# A minibinder on the helices of a cellobiose-specific IIA component

The surface this binder covers is a stretch of helices where nonpolar side chains lie among charged and polar ones. It belongs to the cellobiose-specific IIA component of the phosphotransferase system (PTS) from Bacilli. All structures here come from modelling, and all effects on binding are predicted from those models, not measured.

The target sequence: MNSEQAIFEIIANAGDARDLTYQALDQVAEGNIEKAFELVEQAEKTMDQAHNAQTKLIQQEIQGEKVDGSLLMVHAQDHLMTAISEHQMVKRMLPIFKKLMKAEAK

The starting binder, 88 residues long: DRRRRLAERRGRAKREATEALKRLNKDPSAERLIELLRAMLRLVEYLFEEMRDRQANGDFAEAARIAREAYELVHAFADEIEKILDSR

Backbone model:
């Protein structure tokens, strides 16, 4: 996988993870907490794919291979950081939602 | 300009998220938490748009700063949410 393909893979997987994270919040709002947990887990797996691509680029640079440290790489990393932040927020809140919804159903 | 418009929109979104946090503190319910998280995601979306605008104009240092700001804001709000709800 060349560096340009890896960079686009990071951007695409970060975007996919963001979409799944927003879907999880929508499912919580509809009362579907188990589906929300599934979507957050799926988002995490998608972000792992983006992390793996980033790791490969870092390993290529350490090994002396040409890695494009371009503006596109900075762009990809910023997309990934944003997706990670959104995912962590929703993931941290899911157990709290479960407690609140259980208490309110009572 | 576009940069100022984006910053003003983000500022409003941040204030709306802060107000939603205050409402959660006063009435800790699933509905209020959903409202807060939606406001937070909108705030992050607007920061992301500012970051992309700075990247498109070659201002990569500022784009990186904006991305870090989004990270810090999300975690600060999450910490406050947990503090509010764990105190109950």
């Amino acid at each position: 996988m060349n560096s340009e393909q890896a960079i686009f893979e990071i951007i695409a997987n970060a975007g996919d993870a963001r979409d799944l994270t927003y879907q999880a919040l929508d499912q919580v709002a509809e009362g579907n907490i188990e589906k929300a947990f599934e979507l957050v887990e799926q988002a995490e797996k998608t972000m792992d794919q983006a992390h793996n691509a980033q790791t490969k680029l870092i390993q290529q640079e350490i090994q002396g291979e040409k890695v494009d440290g371009s503006l596109l790489m900075v762009h990809a990393q910023d997309h990934l950081m944003t997706a990670i932040s959104e995912h962590q927020m929703v993931k941290r809140m899911l157990p709290i939602f479960k407690k609140l919804m259980k208490a309110e159903a009572k | 300009d576009r940069r100022r418009r984006l910053a003003e929109r983000r500022g409003r979104a941040k204030r709306e998220a802060t107000e939603a946090l205050k409402r959660l503190n006063k009435d800790p319910s699933a509905e209020r938490l959903i409202e807060l998280l939606r406001a937070m995601l909108r705030l992050v979306e607007y920061l992301f748009e500012e970051m992309r605008d700075r990247q498109a104009n070659g201002d990569f240092a500022e784009a990186a700063r904006i991305a870090r700001e989004a990270y810090e804001l999300v975690h600060a709000f999450a910490d406050e949410i947990e503090k509010i709800l764990d105190s109950r």

The binder meets the target mainly through its second and third helices. Each step mutates the best design so far and is compared with it.

## The middle of the second helix and outlying contacts

What happens with isoleucine in place of the binder's Leu41? Predicted affinity is lower, so leucine stays. Both side chains rest against the target's Tyr22, Glu86 and Met89. Elsewhere, binder Glu45 gains a salt bridge to the target's Arg18 and a hydrogen bond to Tyr22, but also nears the like-charged Glu86. That repulsion, or isoleucine's branching close to the backbone, may account for the loss.

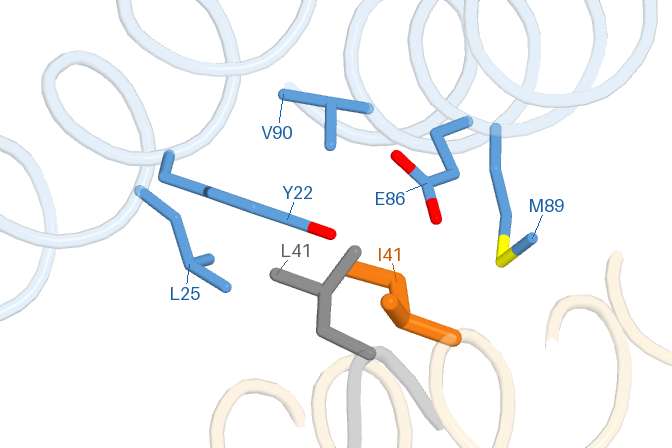
Isoleucine in place of Leu41 near the target's Tyr22, Glu86 and Met89, with the old side chain gray, the new one orange and target residues blue. Throughout, dashed lines are the polar contacts of just the one model drawn; the discussion ignores those that don't recur across predictions.

How does the binder fare with isoleucine in place of Leu33 and tyrosine in place of Phe60? It is expected to be a much weaker binder, and the pair is dropped. The original residues touch the target's Phe97 and Leu71, respectively. The variant cannot be placed reliably on the target, and this step alone cannot say which mutation matters.

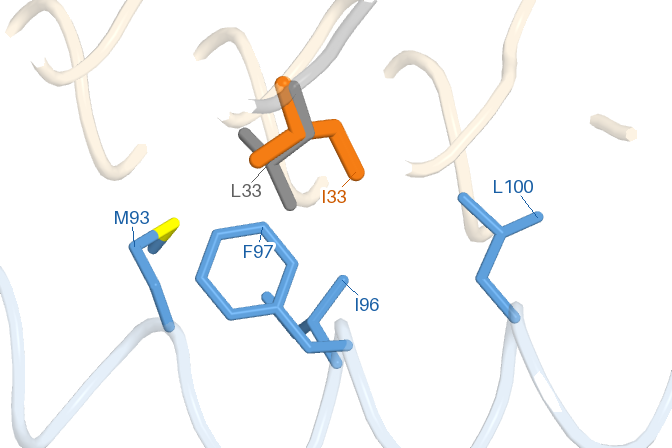
Isoleucine in place of Leu33, with the target's Met93, Ile96, Phe97 and Leu100.

What about alanine in place of Leu41? The mutation is predicted to be damaging and is not kept. The model gives no dependable bound arrangement, but a methyl group probably cannot fill the space leucine occupies among the target's Tyr22, Glu86 and Met89. Taken with isoleucine, this suggests that both size and shape count here.

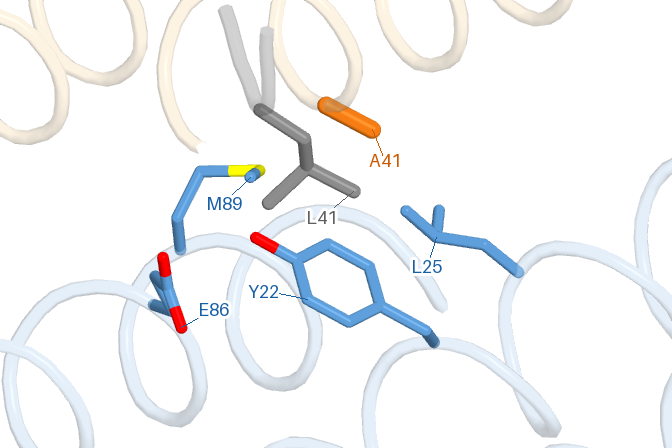
Alanine in place of Leu41, beside the target's Tyr22, Leu25, Glu86 and Met89.

And tyrosine in place of Phe60 on its own? It is predicted to be tolerated, with no clear gain, so phenylalanine remains. Tyrosine does not hold the contact with the target's Leu71, while binder Asp86 picks up a salt bridge to the target's Lys99. Since this mutation costs little alone, the earlier pair's large loss points to isoleucine at position 33, or to the combination.

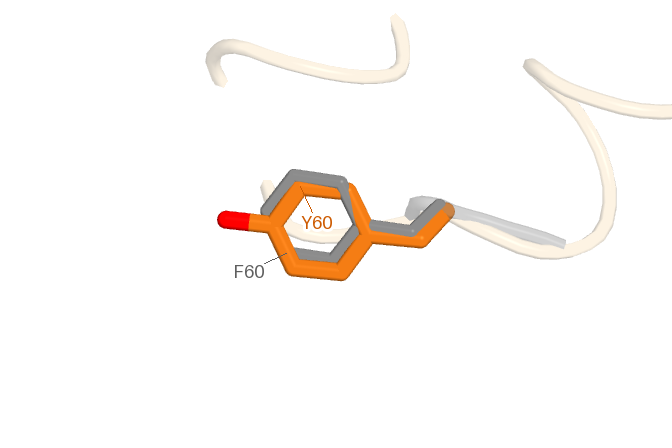
Tyrosine in place of Phe60, with the old binder laid onto the new pose and no target residue near enough to draw.

## The edges of the interface and nearby positions

What does isoleucine in place of Arg52 do? Predicted affinity is higher, and this becomes the best design so far. Arginine only grazes the target's His75, and isoleucine just brushes His75 and His79. Such light contacts explain little, though trading a flexible, charged side chain for a compact nonpolar one may suit this edge.

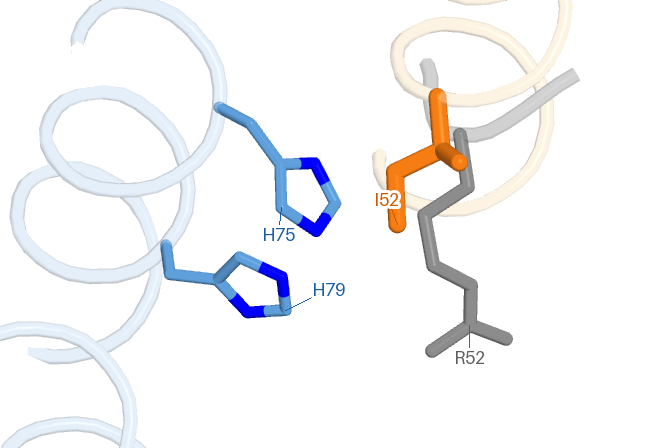
Isoleucine in place of Arg52, near the target's His75 and His79.

With Ile52 carried forward, what comes of aspartate in place of the binder's own His75? The mutation is computed to be unfavorable, and histidine stays. In the best design so far, histidine hydrogen-bonds to the target's Gln88, whereas aspartate forms a salt bridge with Arg92. Binder Asp79 and Glu82 already pair with that arginine in the starting design, so another acid may crowd negative charge while giving up a useful bond.

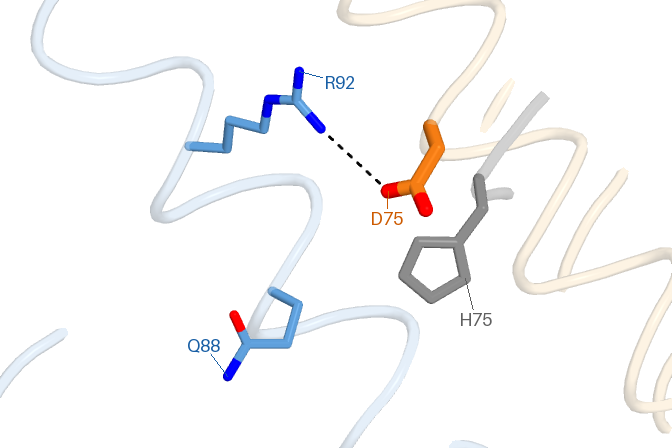
Aspartate in place of binder His75, with the target's Gln88 and Arg92.

Do leucine in place of Ile34 and glutamine in place of Glu82 make a difference? Predicted affinity is essentially unchanged, and neither is adopted. Position 34 keeps the target's Ala29 and Phe97 and trades Val28 for Leu25. Position 82 loses its salt bridge to the target's Arg92 and its contact with Met93, and only skims Ile96, which binder Leu33 now reaches. Gains and losses may offset each other.

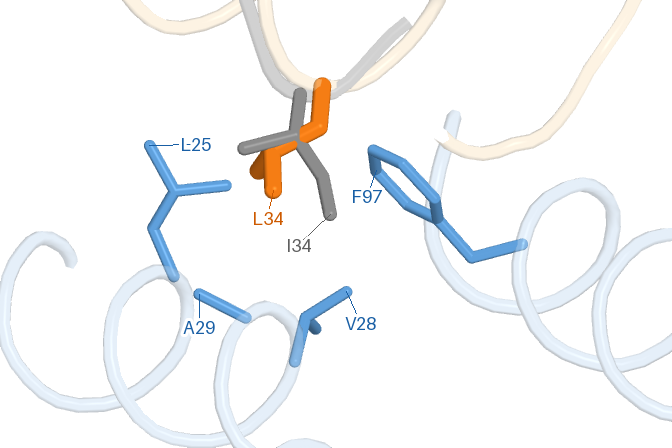
Leucine in place of Ile34, among the target's Leu25, Val28, Ala29 and Phe97.

What is the effect of alanine in place of Leu36? The variant is expected to be a stronger binder, so it takes over as the best design so far. Neither residue makes lasting contact with the target, which leaves the gain unexplained by contacts. Alanine is small and suits helices, and it might change how the binder's own helices settle together.

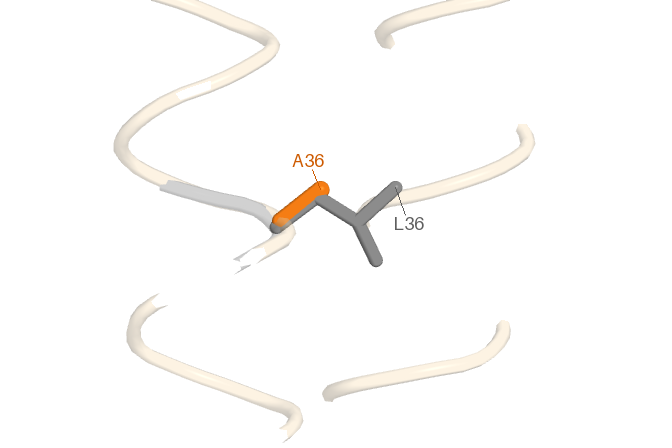
Alanine in place of Leu36, with no target residue close enough to show.

Where do glutamate in place of Tyr71 and valine in place of Ile81 lead? Together they are predicted to be advantageous, and both join Ile52 and Ala36. Glutamate gives up tyrosine's contact with the target's Met81, while valine keeps isoleucine's contact with Met93. Binder Ala30 now meets the target's Met101, and Leu33 reaches Ile96 and Leu100. Meanwhile, binder Val44 leaves the target's Glu86, and Phe48 leaves Arg18 and His79. The binder may be reseating toward the nonpolar end of the site, but neither mutation can be credited alone.

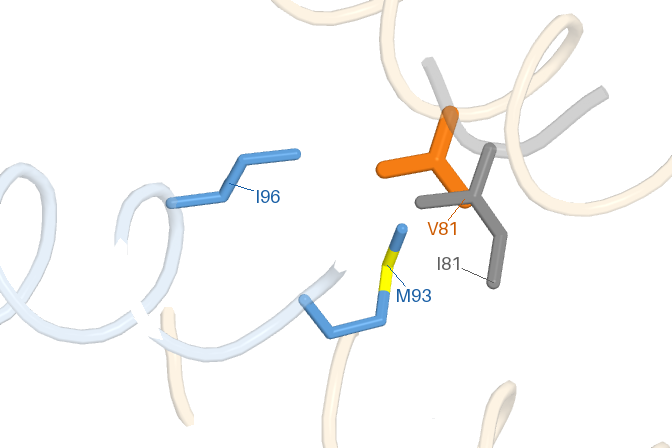
Valine in place of Ile81, next to the target's Met93 and Ile96.

## The surface from the target's Met89 to Glu104

How do leucine in place of Ala30 and arginine in place of Phe77 turn out? Predicted affinity is far lower, and both are discarded. Leucine keeps the backbone hydrogen bond to the target's Glu104 and the contact with Met101, and also presses against Phe97, Leu100 and Glu104. Arginine, however, abandons the target's Met89 and Met93, which phenylalanine covers. Binder Leu37 also loses the target's Val90, and Val44 loses Met89. Replacing a ring on a nonpolar patch with a charge is a plausible cause, though the bulkier leucine could contribute.

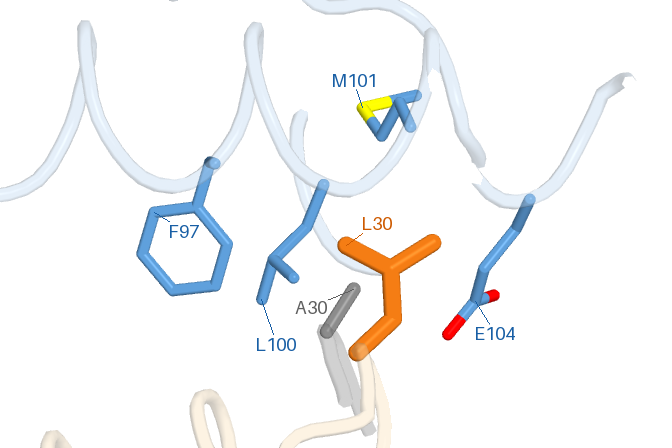
Leucine in place of Ala30, with the target's Phe97, Leu100, Met101 and Glu104.

What follows from tryptophan in place of Phe77 and glutamine in place of Ala78? The pair is computed to be unfavorable and is set aside. Tryptophan keeps the target's Met93 but loses Met89, and glutamine lies against Arg92 as alanine does. The salt bridge from binder Asp79 to that arginine disappears, as do contacts from Ala30 to the target's Met101 and from Leu85 to Ile96. The added bulk may hold the third helix slightly away from the surface.

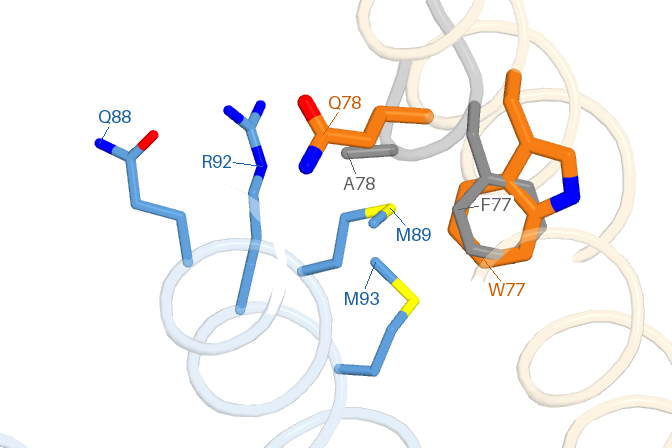
Tryptophan in place of Phe77 and glutamine in place of Ala78, facing the target's Gln88, Met89, Arg92 and Met93.

Does threonine in place of Ser29 matter? It is computed to be about neutral, so serine is retained. This binder residue sits in a loop, and either side chain only brushes the target's Leu100 and Glu104. An extra methyl group apparently has little to act on there.

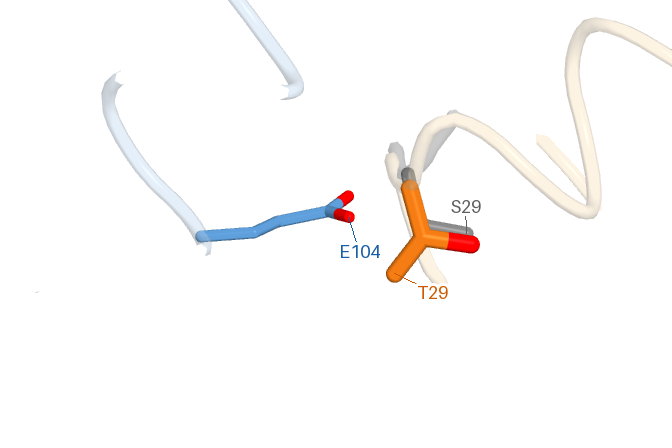
Threonine in place of Ser29, near the target's Glu104.

## The center of the interface

What happens with aspartate in place of Leu41 and tyrosine in place of Glu82? The pair is predicted to be severely damaging and goes no further. Before the change, leucine nestles among the target's Tyr22, Glu86, Met89 and Val90, and glutamate pairs with Arg92. Afterward the binder's placement is uncertain. Aspartate would put a charge in a largely nonpolar pocket beside another acid, and tyrosine cannot form the salt bridge, so either may contribute.

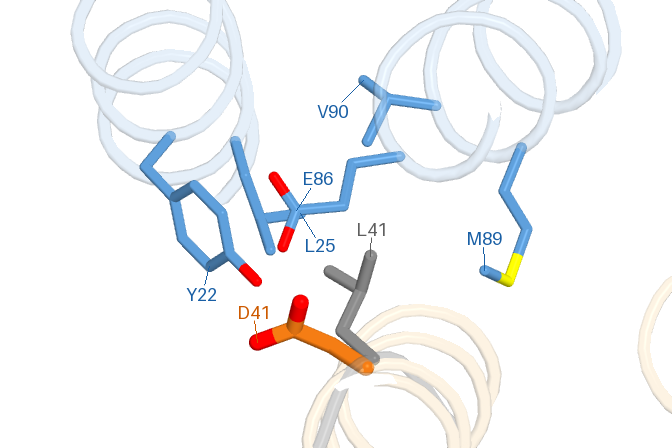
Aspartate in place of Leu41, with the variant laid onto the earlier design's pose beside the target's Tyr22, Leu25, Glu86, Met89 and Val90.

How about arginine in place of Leu33 and glutamate in place of Val81? This variant is expected to be a far weaker binder, and the best design so far stands. Leucine covers the target's Ile96, Phe97 and Leu100, and valine covers Met93. No trustworthy complex emerges with the new residues. Both bring charge to a nonpolar surface, where shedding their bound water would probably be costly.

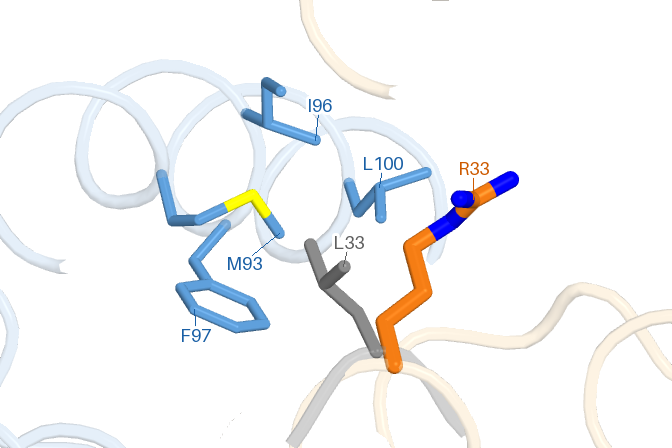
Arginine in place of Leu33, with the target's Met93, Ile96, Phe97 and Leu100.

What do leucine in place of Val74 and phenylalanine in place of Val81 bring? Predicted affinity is much lower, so both valines stay. Position 74 adds the target's Glu86 to Ser85 and Met89, and position 81 adds Met89 to Met93. Yet on the second helix, Leu37 loses the target's Val90, Val44 loses Met89, and Phe48 trades Met81 for His79. Larger side chains on one helix may gain contacts by displacing the other.

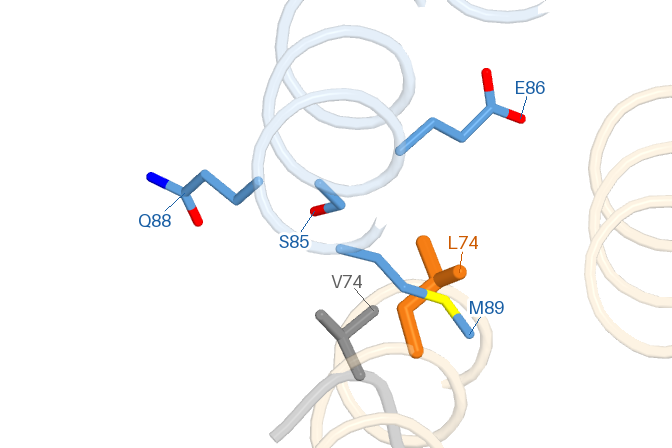
Leucine in place of Val74, against the target's Ser85, Glu86, Gln88 and Met89.

What comes of threonine in place of Leu37 and histidine in place of Phe48? The pair is computed to be favorable, and both are kept. Leucine touches the target's Leu25, Met89, Val90, Met93 and Phe97, whereas threonine keeps only Leu25. Histidine retains the target's Thr82 but loses phenylalanine's contacts with Met81 and Ser85. Binder Ala30, Leu33 and Val44 also part from the target's Met101, Ile96 and Met89, respectively, while Glu45 gains a salt bridge to Arg18. That bridge may help, but it also appears with isoleucine at position 41, where predicted affinity falls. The contacts do not readily explain this gain.

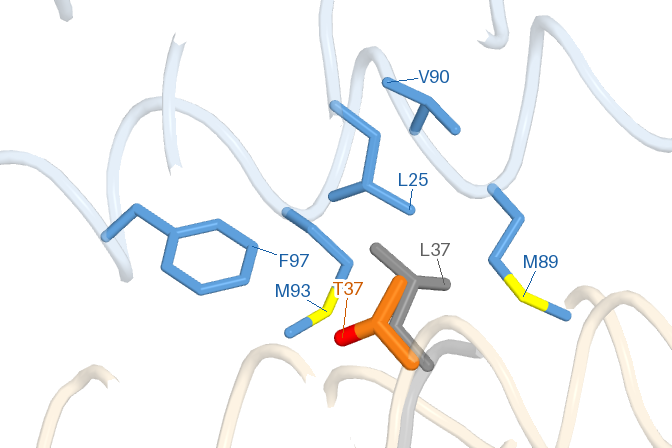
Threonine in place of Leu37, with the target's Leu25, Met89, Val90, Met93 and Phe97.

## What this target wants from a binder

That last variant is the best overall, with a confidently modelled interface and a predicted affinity far above that of the start. It carries Ala36, Thr37, His48, Ile52, Glu71 and Val81.

The final sequence: DRRRRLAERRGRAKREATEALKRLNKDPSAERLIEATRAMLRLVEYLHEEMIDRQANGDFAEAARIAREAEELVHAFADEVEKILDSR

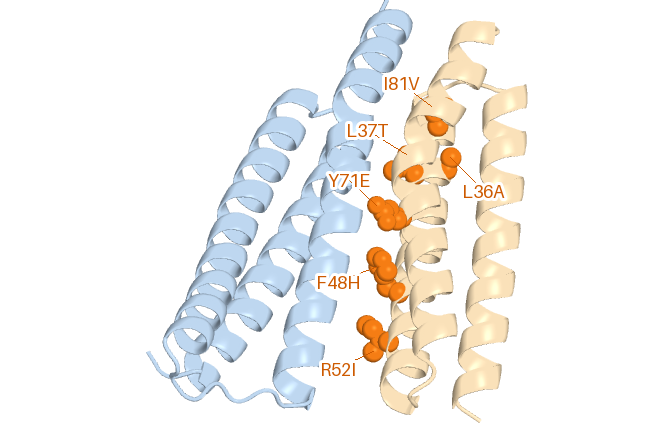
The whole final complex, with the target pale blue, the binder pale orange and side chains that differ from the start as orange spheres.

The predictions favor a well-fitted nonpolar core. The clearest preference is leucine at binder position 41, among the target's Tyr22, Glu86, Met89 and Val90. Paired mutations also support Leu33 against the target's Phe97 and Leu100, and Phe77 across Met89 and Met93. Compact residues seem to suit binder positions 30, 74, 78 and 81, while Ile34 covers the target's Val28, Ala29 and Phe97.

Around this core, the final model pairs binder Arg38 with the target's Asp26, Glu45 with Arg18, and Asp79 and Glu82 with Arg92. The predictions also favor isoleucine at binder position 52, alanine at 36, and threonine at 37 together with histidine at 48. They argue against a further acid at position 75, charges on the nonpolar patch, and extra bulk on the contact face of the third helix, even when it adds contacts.